A histidine on one strand of the target, a SAM-dependent methyltransferase from Bacteroidota, lies against three side chains of a 65-residue helical minibinder. Around it are aromatic and aliphatic side chains, with charged ones nearby. All structures and outcomes here are computed rather than measured, and each reported effect rests on a model's assessment of the interface.

Target: MRTRTPKDRWDLNICKHDRVLEIGSGHNPLYRSNVIVDKYIDNNTHRCGDIKIFPHQHFVHADGEHLPFKNKEFDYVICNQVLEHVDNPQLFIQEICRVGKRGYIETPSLIGEFLFPKESHQWVILDINDKLVLYKKELMPGNYKNNYGELFLNYLPYQSLPYKLLKLTEGDLMINRYEWKDEINIIVNPQDDYYLPFFTQKWDRNMVEKLFPPRHVYHELKAICDAISHIIKIKLLESLHKNRKLQTLEEHLQPHNTLSQRNSRSTHENNKMQ

Starting binder: MTYEEQKAHFSGYSRKALIINAHFASRFYGKPPPDTDKMTNDEIIDAILEHLYPEAAERARRERN

Predicted complex (target, then binder):
């Protein structure tokens, strides 16, 4: 069942001793993750850069639809920007729920895919009544050819505090942020009168209020205060952790037992902390 | 899914991917690292699947010998 809408990937409900799996982290793994899974080890067609891994993390090559783990092996599973790429989203979600007790899913929303589309994305996705509702993108109306990502992804989050606060106060309509426990309610290509209009028709007020429910002013003020606190916390953590070193996949796979040459060569290539 | 079905699935992986996953299983489950240079792809797959299907993996090792 859905539990929360996290502000970002640094606002996840992970306990101190949780075993954490991260699927499809690419060049941007979360430091808290214990195990990293990626399907593609020799090319970057499906991600922005080379695979990067922290020294304490374990790497596994696997298809997310066929994970080589026991039932409930992990306390928490992180899946950022992966679900929209998969061929069988129902099977993918079944595997995530099989291997993990709790987790987090992040995807472009319908609006996000419209504003910054990618050819590799097969699905348009909305979070409606705590359900992840997916339609095959090629079958939906709409023009997914113009890309405004330079504005909405690369500029405004760093140049506009009001825009950043909007995203951090559960007003980010361009990204679905879905934290879950036990089960994930997923619906793929529903053919009913309830879900399809959200993807095919102009939104009326009733539809808008289902996607962004009204909140009392007290809750809005609290959300702003919590978002500001979160920004300050992240800046402090970035300063404290700037010396955390990412490895390439090749560097990570070198033997770690008694190799003094690894210690003497020390690969101190610092990547931007995530 | 049976052991043989999972093994068929992993048979589609490259040897590089199989070696990565065997070393993962060793480090994650606290086992001695496998000497993959001396193993066939089939033996590497059995090492990967040992933690999921211990009895089937043991049977496969005995049948190879």
């Amino acid at each position: 069942m859905r539990t929360r809408t996290p502000k970002d990937r640094w606002d996840l409900n992970i306990c101190k001793h949780d075993r954490v799996l991260e699927i499809g982290s690419g060049h941007n793994p979360l430091y808290r993750s214990n195990v990293i899974v990626d399907k593609y080890i020799d090319n970057n067609t499906h991600r922005c850069g080379d695979i990067k891994i922290f020294p304490h993390q374990h790497f596994v090559h696997a298809d997310g639809e066929h994970l080589p783990f026991k039932n409930k092996e992990f306390d928490y599973v992180i899946c950022n920007q992966v679900l929209e790429h998969v061929d069988n989203p129902q099977l993918f979600i079944q595997e995530i729920c099989r291997v993990g007790k709790r987790g987090y899913i992040e995807t472009p929303s319908l609006i996000g895919e419209f504003l910054f589309p990618k050819e590799s994305h097969q699905w348009v996705i909305l979070d409606i009544n705590d359900k992840l509702v997916l339609y095959k993108k090629e079958l939906m109306p709409g023009n997914y050819k113009n890309n405004y990502g330079e504005l909405f992804l690369n500029y405004l989050p760093y140049q506009s505090l009001p825009y950043k606060l909007l995203k951090l106060t559960e007003g980010d309509l361009m990204i679905n942020r879905y934290e879950w426990k036990d089960e994930i309610n997923i619906i793929v290509n529903p053919q009913d009168d309830y879900y399809l209009p959200f993807f095919t028709q102009k939104w009326d007020r009733n539809m808008v209020e289902k996607l962004f429910p009204p909140r009392h002013v007290y809750h809005e003020l609290k959300a702003i205060c919590d978002a500001i606190s979160h920004i300050i916390k992240i800046k402090l953590l970035e300063s404290l952790h700037k010396n955390r070193k990412l490895q390439t996949l090749e560097e990570h796979l070198q033997p770690h037992n008694t190799l003094s040459q690894r210690n003497s060569r020390s690969t101190h290539e610092n990547n931007k902390m995530q | 899914m049976t052991y043989e079905e999972q093994k068929a699935h992993f048979s589609g992986y490259s040897r590089k991917a199989l070696i990565i996953n065997a070393h993962f299983a060793s480090r994650f489950y606290g086992k001695p690292p496998p000497d993959t240079d001396k193993m066939t792809n089939d033996e590497i797959i059995d090492a990967i699947l040992e933690h999921l299907y211990p009895e089937a993996a043991e049977r496969a090792r005995r049948e190879r010998n």

That histidine is the target's His61, met by the binder's Tyr13, Ala17 and Asn21. Every swap below is made in the binder, and each mutant is compared with the reference, the best design up to that point.

## Mutant 1

What does F24I, in the binder's second helix, do to the starting design? The mutant is predicted to bind far worse. Phe24 rests against the target's Val35, His58, Val60 and Phe69, whereas with isoleucine the model cannot place the binder reliably. A short, branched side chain probably cannot cover this largely hydrophobic patch as a flat ring does.

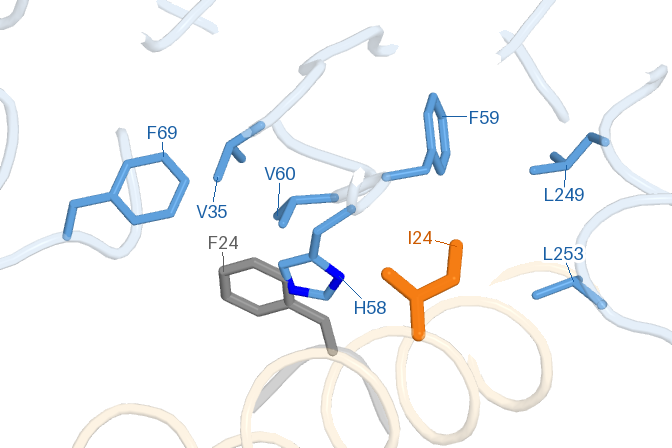
F24I beside the target's Val35, His58, Val60 and Phe69, with the old side chain gray, the new one orange and target residues blue. Here and below, any dashes link polar atoms that lie close in one sampled model; only those that persist from model to model count as bonds in the text.

## Mutant 2

How do Y13L, A17G and F28L fare together? Predicted binding is much worse. In the reference, Tyr13 in a loop and Ala17 in the second helix touch the target's His61, while Phe28 lies against Arg19, Val35, His58, Glu73 and Phe74. No dependable pose remains. All three side chains shrink, which may cost packing, but the blame cannot be divided.

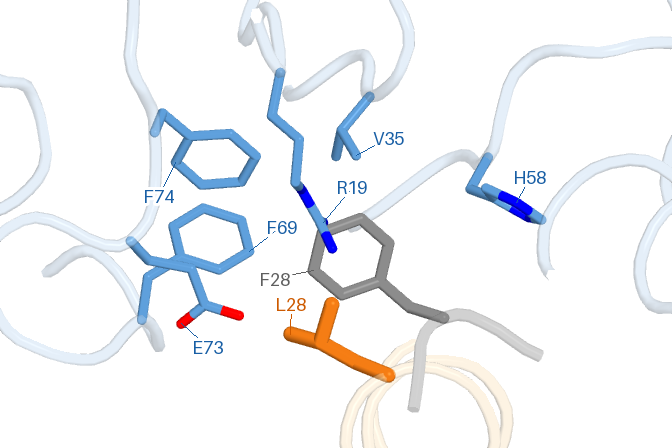
F28L among the target's Arg19, Val35, His58, Glu73 and Phe74.

## Mutant 3

What about K16Q, N21R and F28W, all in the second helix? This mutant is predicted to bind far worse, and its placement is uncertain. In the reference, Lys16 touches the target's Ile41 and forms a salt bridge with Asp42, and Asn21 hydrogen-bonds to the backbone of His61. The swaps remove one charge, add another and enlarge a ring, and their effects cannot be separated here.

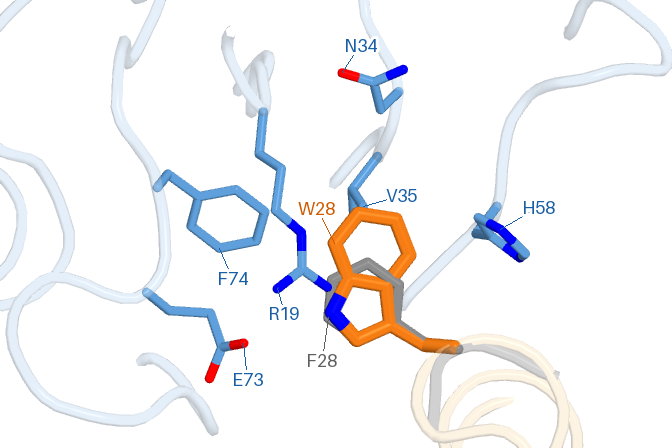
F28W near the target's Val35, His58, Glu73 and Phe74, with the mutant laid onto the earlier design's pose.

## Mutant 4

What does F28W do alone? It is predicted to bind better, and becomes the reference. Trp28 keeps the packing against the target's Val35, His58 and Phe74, trades Arg19 for Asn34, and hydrogen-bonds to Glu73. Tryptophan probably suits this spot because it combines a broad ring with an NH donor. The previous loss therefore seems to involve K16Q, N21R or both.

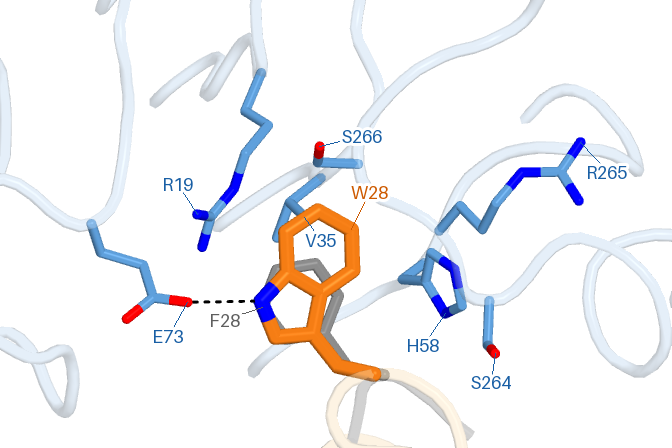
F28W with the target's Arg19, Val35, His58 and Glu73.

## Mutant 5

Does K16R make a difference? Predicted binding is about the same, so the reference keeps lysine. Arg16 gives up the contacts with the target's Ile41 and Asp42 and pairs with Glu250 instead. With acidic partners on offer in two places, one salt bridge may simply replace another.

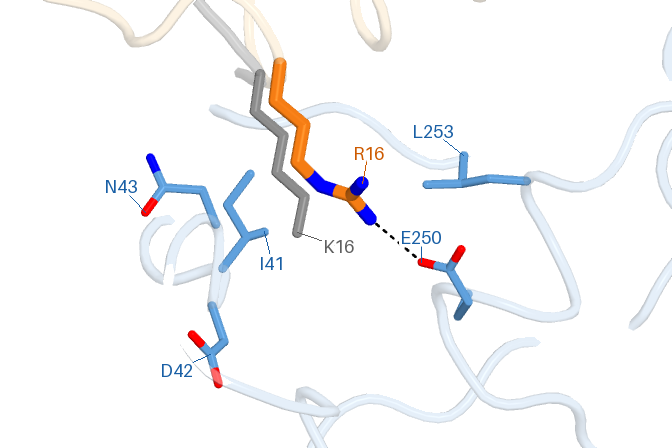
K16R near the target's Ile41, Asp42 and Glu250.

## Mutant 6

How does F24I fare with Trp28 in place? It is again predicted to bind far worse. The ring's contacts with the target's Val35, His58, Val60 and Phe69 give way to an unresolved pose. The tryptophan one helical turn away apparently cannot compensate.

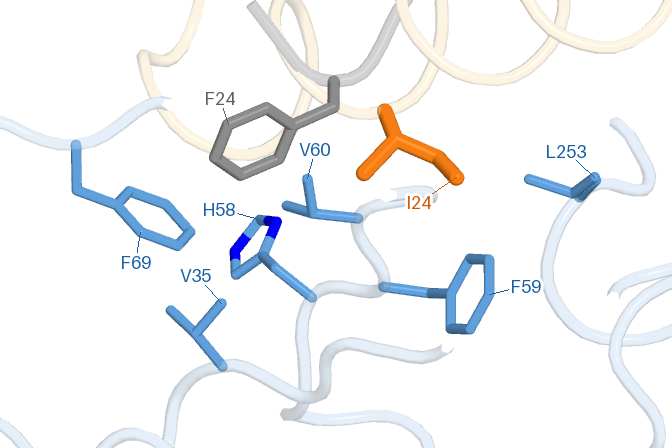
F24I facing the target's Val35, His58, Val60 and Phe69.

## Mutant 7

What follows from W28H? The model predicts much worse binding. His28 still hydrogen-bonds to the target's Glu73, but the packing against Asn34, Val35, His58 and Phe74 disappears. Elsewhere, the binder's Phe24 picks up Phe59 and its Tyr13 loses Ala62. The hydrogen bond seems insufficient without a large hydrophobic ring behind it.

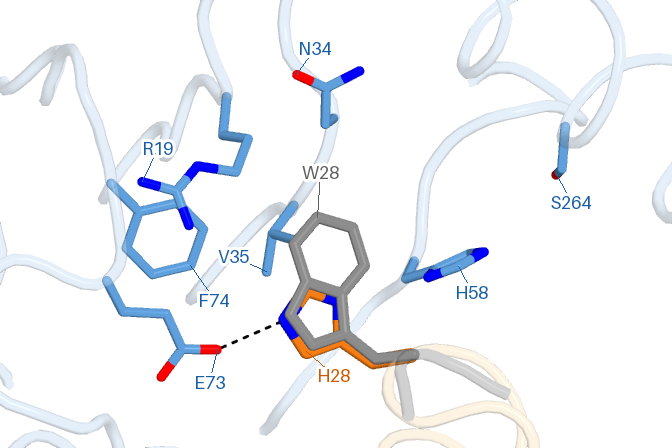
W28H among the target's Asn34, Val35, His58, Glu73 and Phe74.

## Mutant 8

And F24L, which moves the branch one carbon farther out than isoleucine? This too is predicted to bind far worse. The binder has no trustworthy position once Phe24 is gone from the target's Val35, His58, Val60 and Phe69. Leucine is hydrophobic, so the shortfall probably lies in shape and reach.

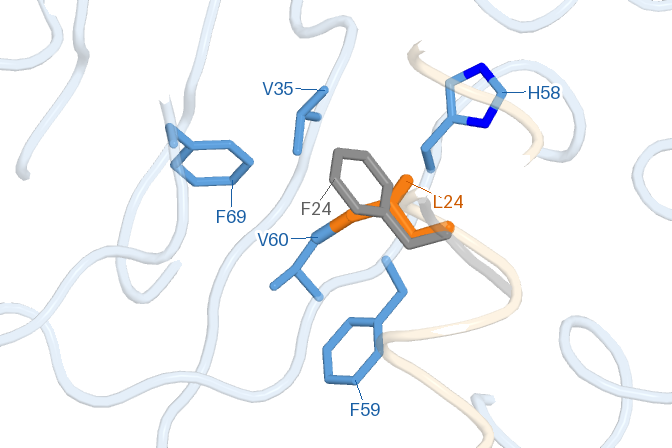
F24L against the target's Val35, His58, Val60 and Phe69.

## Mutant 9

How does the unbranched side chain of F24M compare? It is predicted to bind worse, though less severely than the branched ones. Met24 retains the target's Val35, His58 and Val60 and adds Phe59, but loses Phe69. A flexible chain may mould itself to the patch without reproducing the contact between two aromatic rings. Phe24 stays.

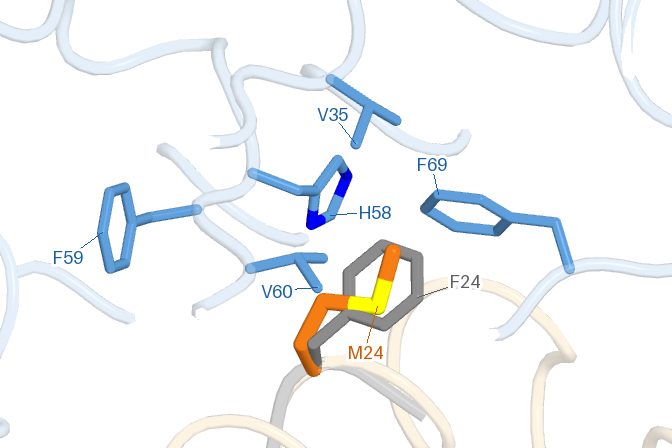
F24M with the target's Val35, His58, Phe59, Val60 and Phe69.

## Mutant 10

What comes of I20F and R27F in the second helix, with L52F in the third? The trio is predicted to bind far worse. Phe20 adds the target's Ile41 and Leu249 to the Phe59 and Leu253 that isoleucine touches. Phe27 stays on His58 but lacks the backbone hydrogen bond to Ser264, and Phe52 keeps Pro68 while losing Phe69 and Lys70.

The binder's Trp28 also leaves His58, and its Tyr13 leaves Ala62 and Asp63. The new rings may unsettle the overall fit, though none can be singled out.

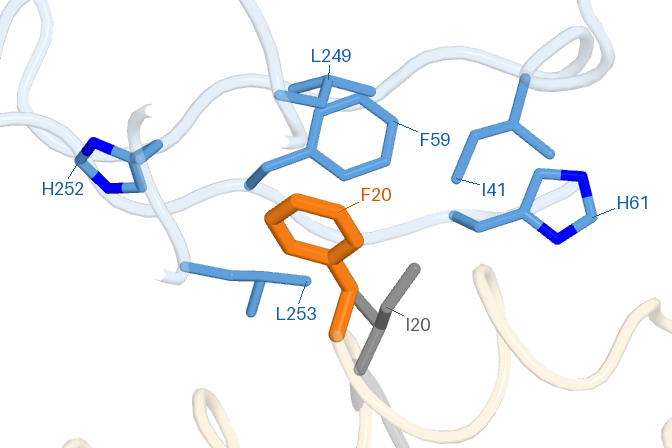
I20F near the target's Ile41, Phe59, Leu249 and Leu253.

## Mutant 11

What is the effect of Y13H, R27L and Y29F together? Predicted binding hardly changes, and the reference stands. His13 still meets the target's His61 but loses Ala62 and the hydrogen bond to Asp63's backbone. Leu27 only grazes its neighbours, and Phe29, lacking a hydroxyl, gives up the hydrogen bond to Glu73 and the packing on Lys70.

The binder's Phe10 and Leu52 both leave Pro68. Its Trp28 loses Asn34 but gains His268 and a backbone hydrogen bond with Arg265. Either the lost contacts matter little or the gains offset them.

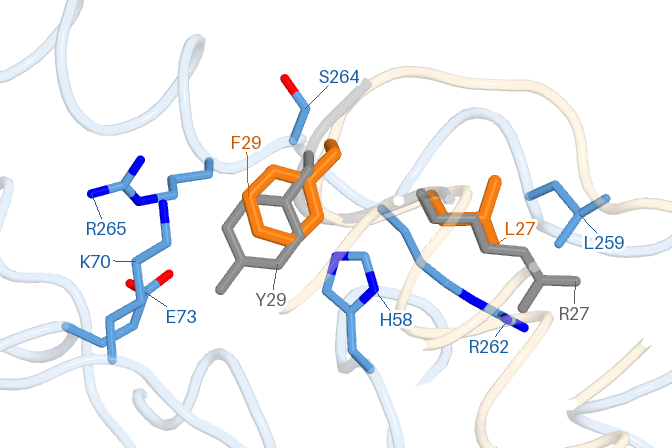
R27L and Y29F with the target's His58, Lys70, Glu73, Ser264 and Arg265.

## Mutant 12

Where do Y13L, R27S and W28Q lead? The prediction is for much worse binding. Leu13 and Ser27 merely brush the target's His61 and His58, respectively, and the binder's Leu52 loses Lys70. Gln28 hydrogen-bonds to Arg19 but makes none of tryptophan's contacts. This agrees with W28H in suggesting that position 28 needs a broad ring, although the other swaps may contribute.

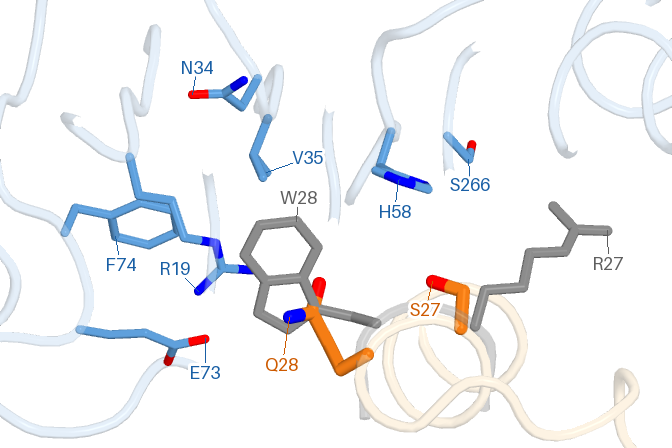
W28Q and R27S near the target's Arg19, Val35, His58, Glu73 and Phe74.

## Mutant 13

What happens when F24L joins R27L and the third-helix swap H51D? The mutant is predicted to bind far worse, with no convincing pose. In the reference, Arg27 meets the target's His58 and Ser264, and His51 only skims Lys70. F24L already causes a large loss alone, so little can be learned about its companions.

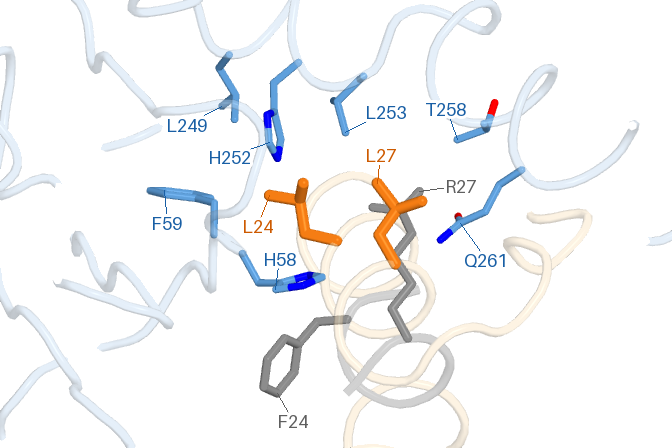
F24L and R27L with the target's His58, Phe59, Leu249 and Leu253.

## Mutant 14

What does the added hydroxyl of F24Y do? Predicted binding is far worse. Tyr24 touches the same target residues as phenylalanine, Val35, His58, Val60 and Phe69, so the contacts do not explain the drop. One possibility is that the hydroxyl is crowded, or buried without a hydrogen-bonding partner.

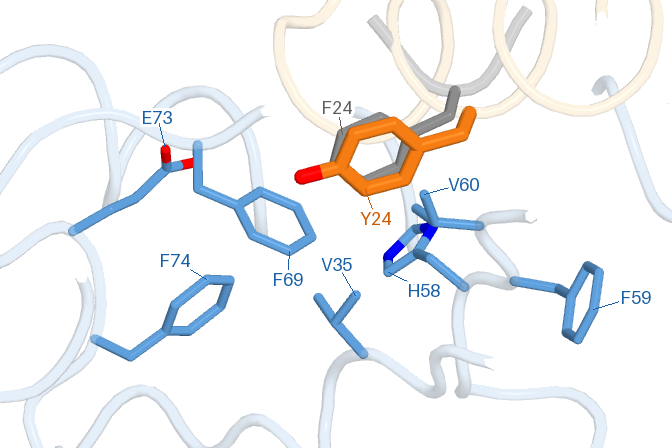
F24Y among the target's Val35, His58, Val60 and Phe69.

## Mutant 15

How do H9N, A17G and E50A, one in each helix, work out? The mutant is predicted to bind better and takes over as the reference. Asn9 rests on the target's His66 as histidine does, Gly17 has only slight contact with Ile41 and His61, and position 50 has no lasting target contact before or after.

The binder's Tyr13 loses its hydrogen bond to Asp63, and its Leu52 loses Lys70. The contacts offer no clear reason for the gain, and no single swap can take the credit.

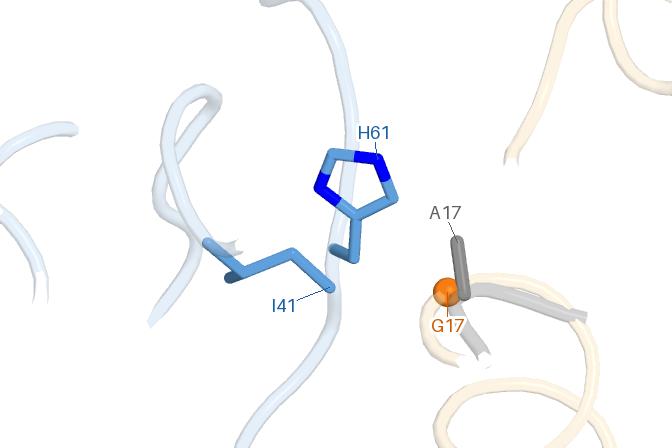
A17G beside the target's Ile41 and His61.

## Mutant 16

What results from N21H, F24Y and L52P? This combination is predicted to bind far worse, and in a different pose. His21 hydrogen-bonds to the target's His61, but no longer through that residue's backbone. Tyr24 moves to Phe59, Leu249, His252 and Leu253, hydrogen-bonding to His252 and the backbone of Leu249. Pro52 loses Pro68 and Phe69, and may also distort the third helix. F24Y is costly even alone, so the roles of the other swaps remain unclear.

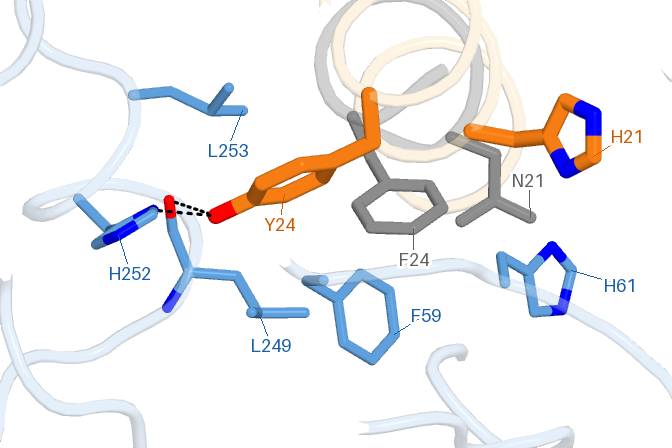
F24Y and N21H near the target's Phe59, His61, Leu249, His252 and Leu253, with the old binder laid onto the new pose.

## What the target asks of a binder

The best design is mutant 15, carrying H9N, A17G, F28W and E50A. It has a confidently modelled interface and is predicted to bind far better than the start.

Final binder: MTYEEQKANFSGYSRKGLIINAHFASRWYGKPPPDTDKMTNDEIIDAILAHLYPEAAERARRERN

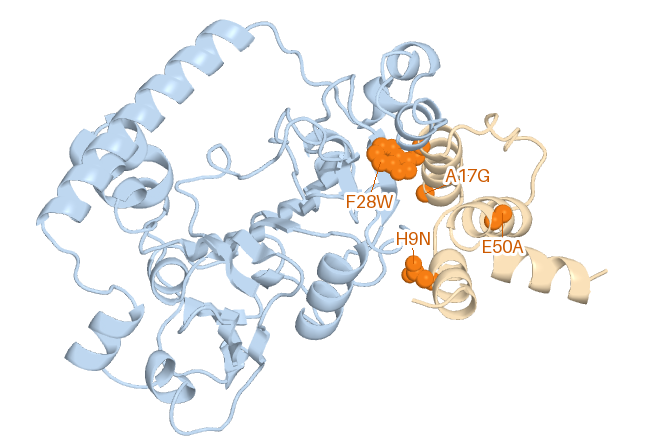
The whole final complex, with the target pale blue, the binder pale orange and the side chains that differ from the start as orange spheres.

The predictions favor two aromatic anchors on the binder's second helix. Position 24 calls for phenylalanine against the target's Val35, His58, Val60 and Phe69. Position 28 does best with tryptophan, which packs against Val35, His58 and Phe74 while hydrogen-bonding to Glu73.

Around them, the final binder keeps Asn21 on the backbone of the target's His61, Ile20 on Phe59 and Leu253, and Leu52 on Pro68 and Phe69. None is tested alone, so the case for each is weaker. Position 16 accepts lysine or arginine, and the final Lys16 pairs with the target's Glu250. Positions 13, 27 and 29 tolerate at least one joint change.

The predictions argue against branched aliphatic side chains or tyrosine at position 24, and less strongly against methionine. At position 28, they argue against smaller polar side chains that offer a hydrogen bond at the expense of packing.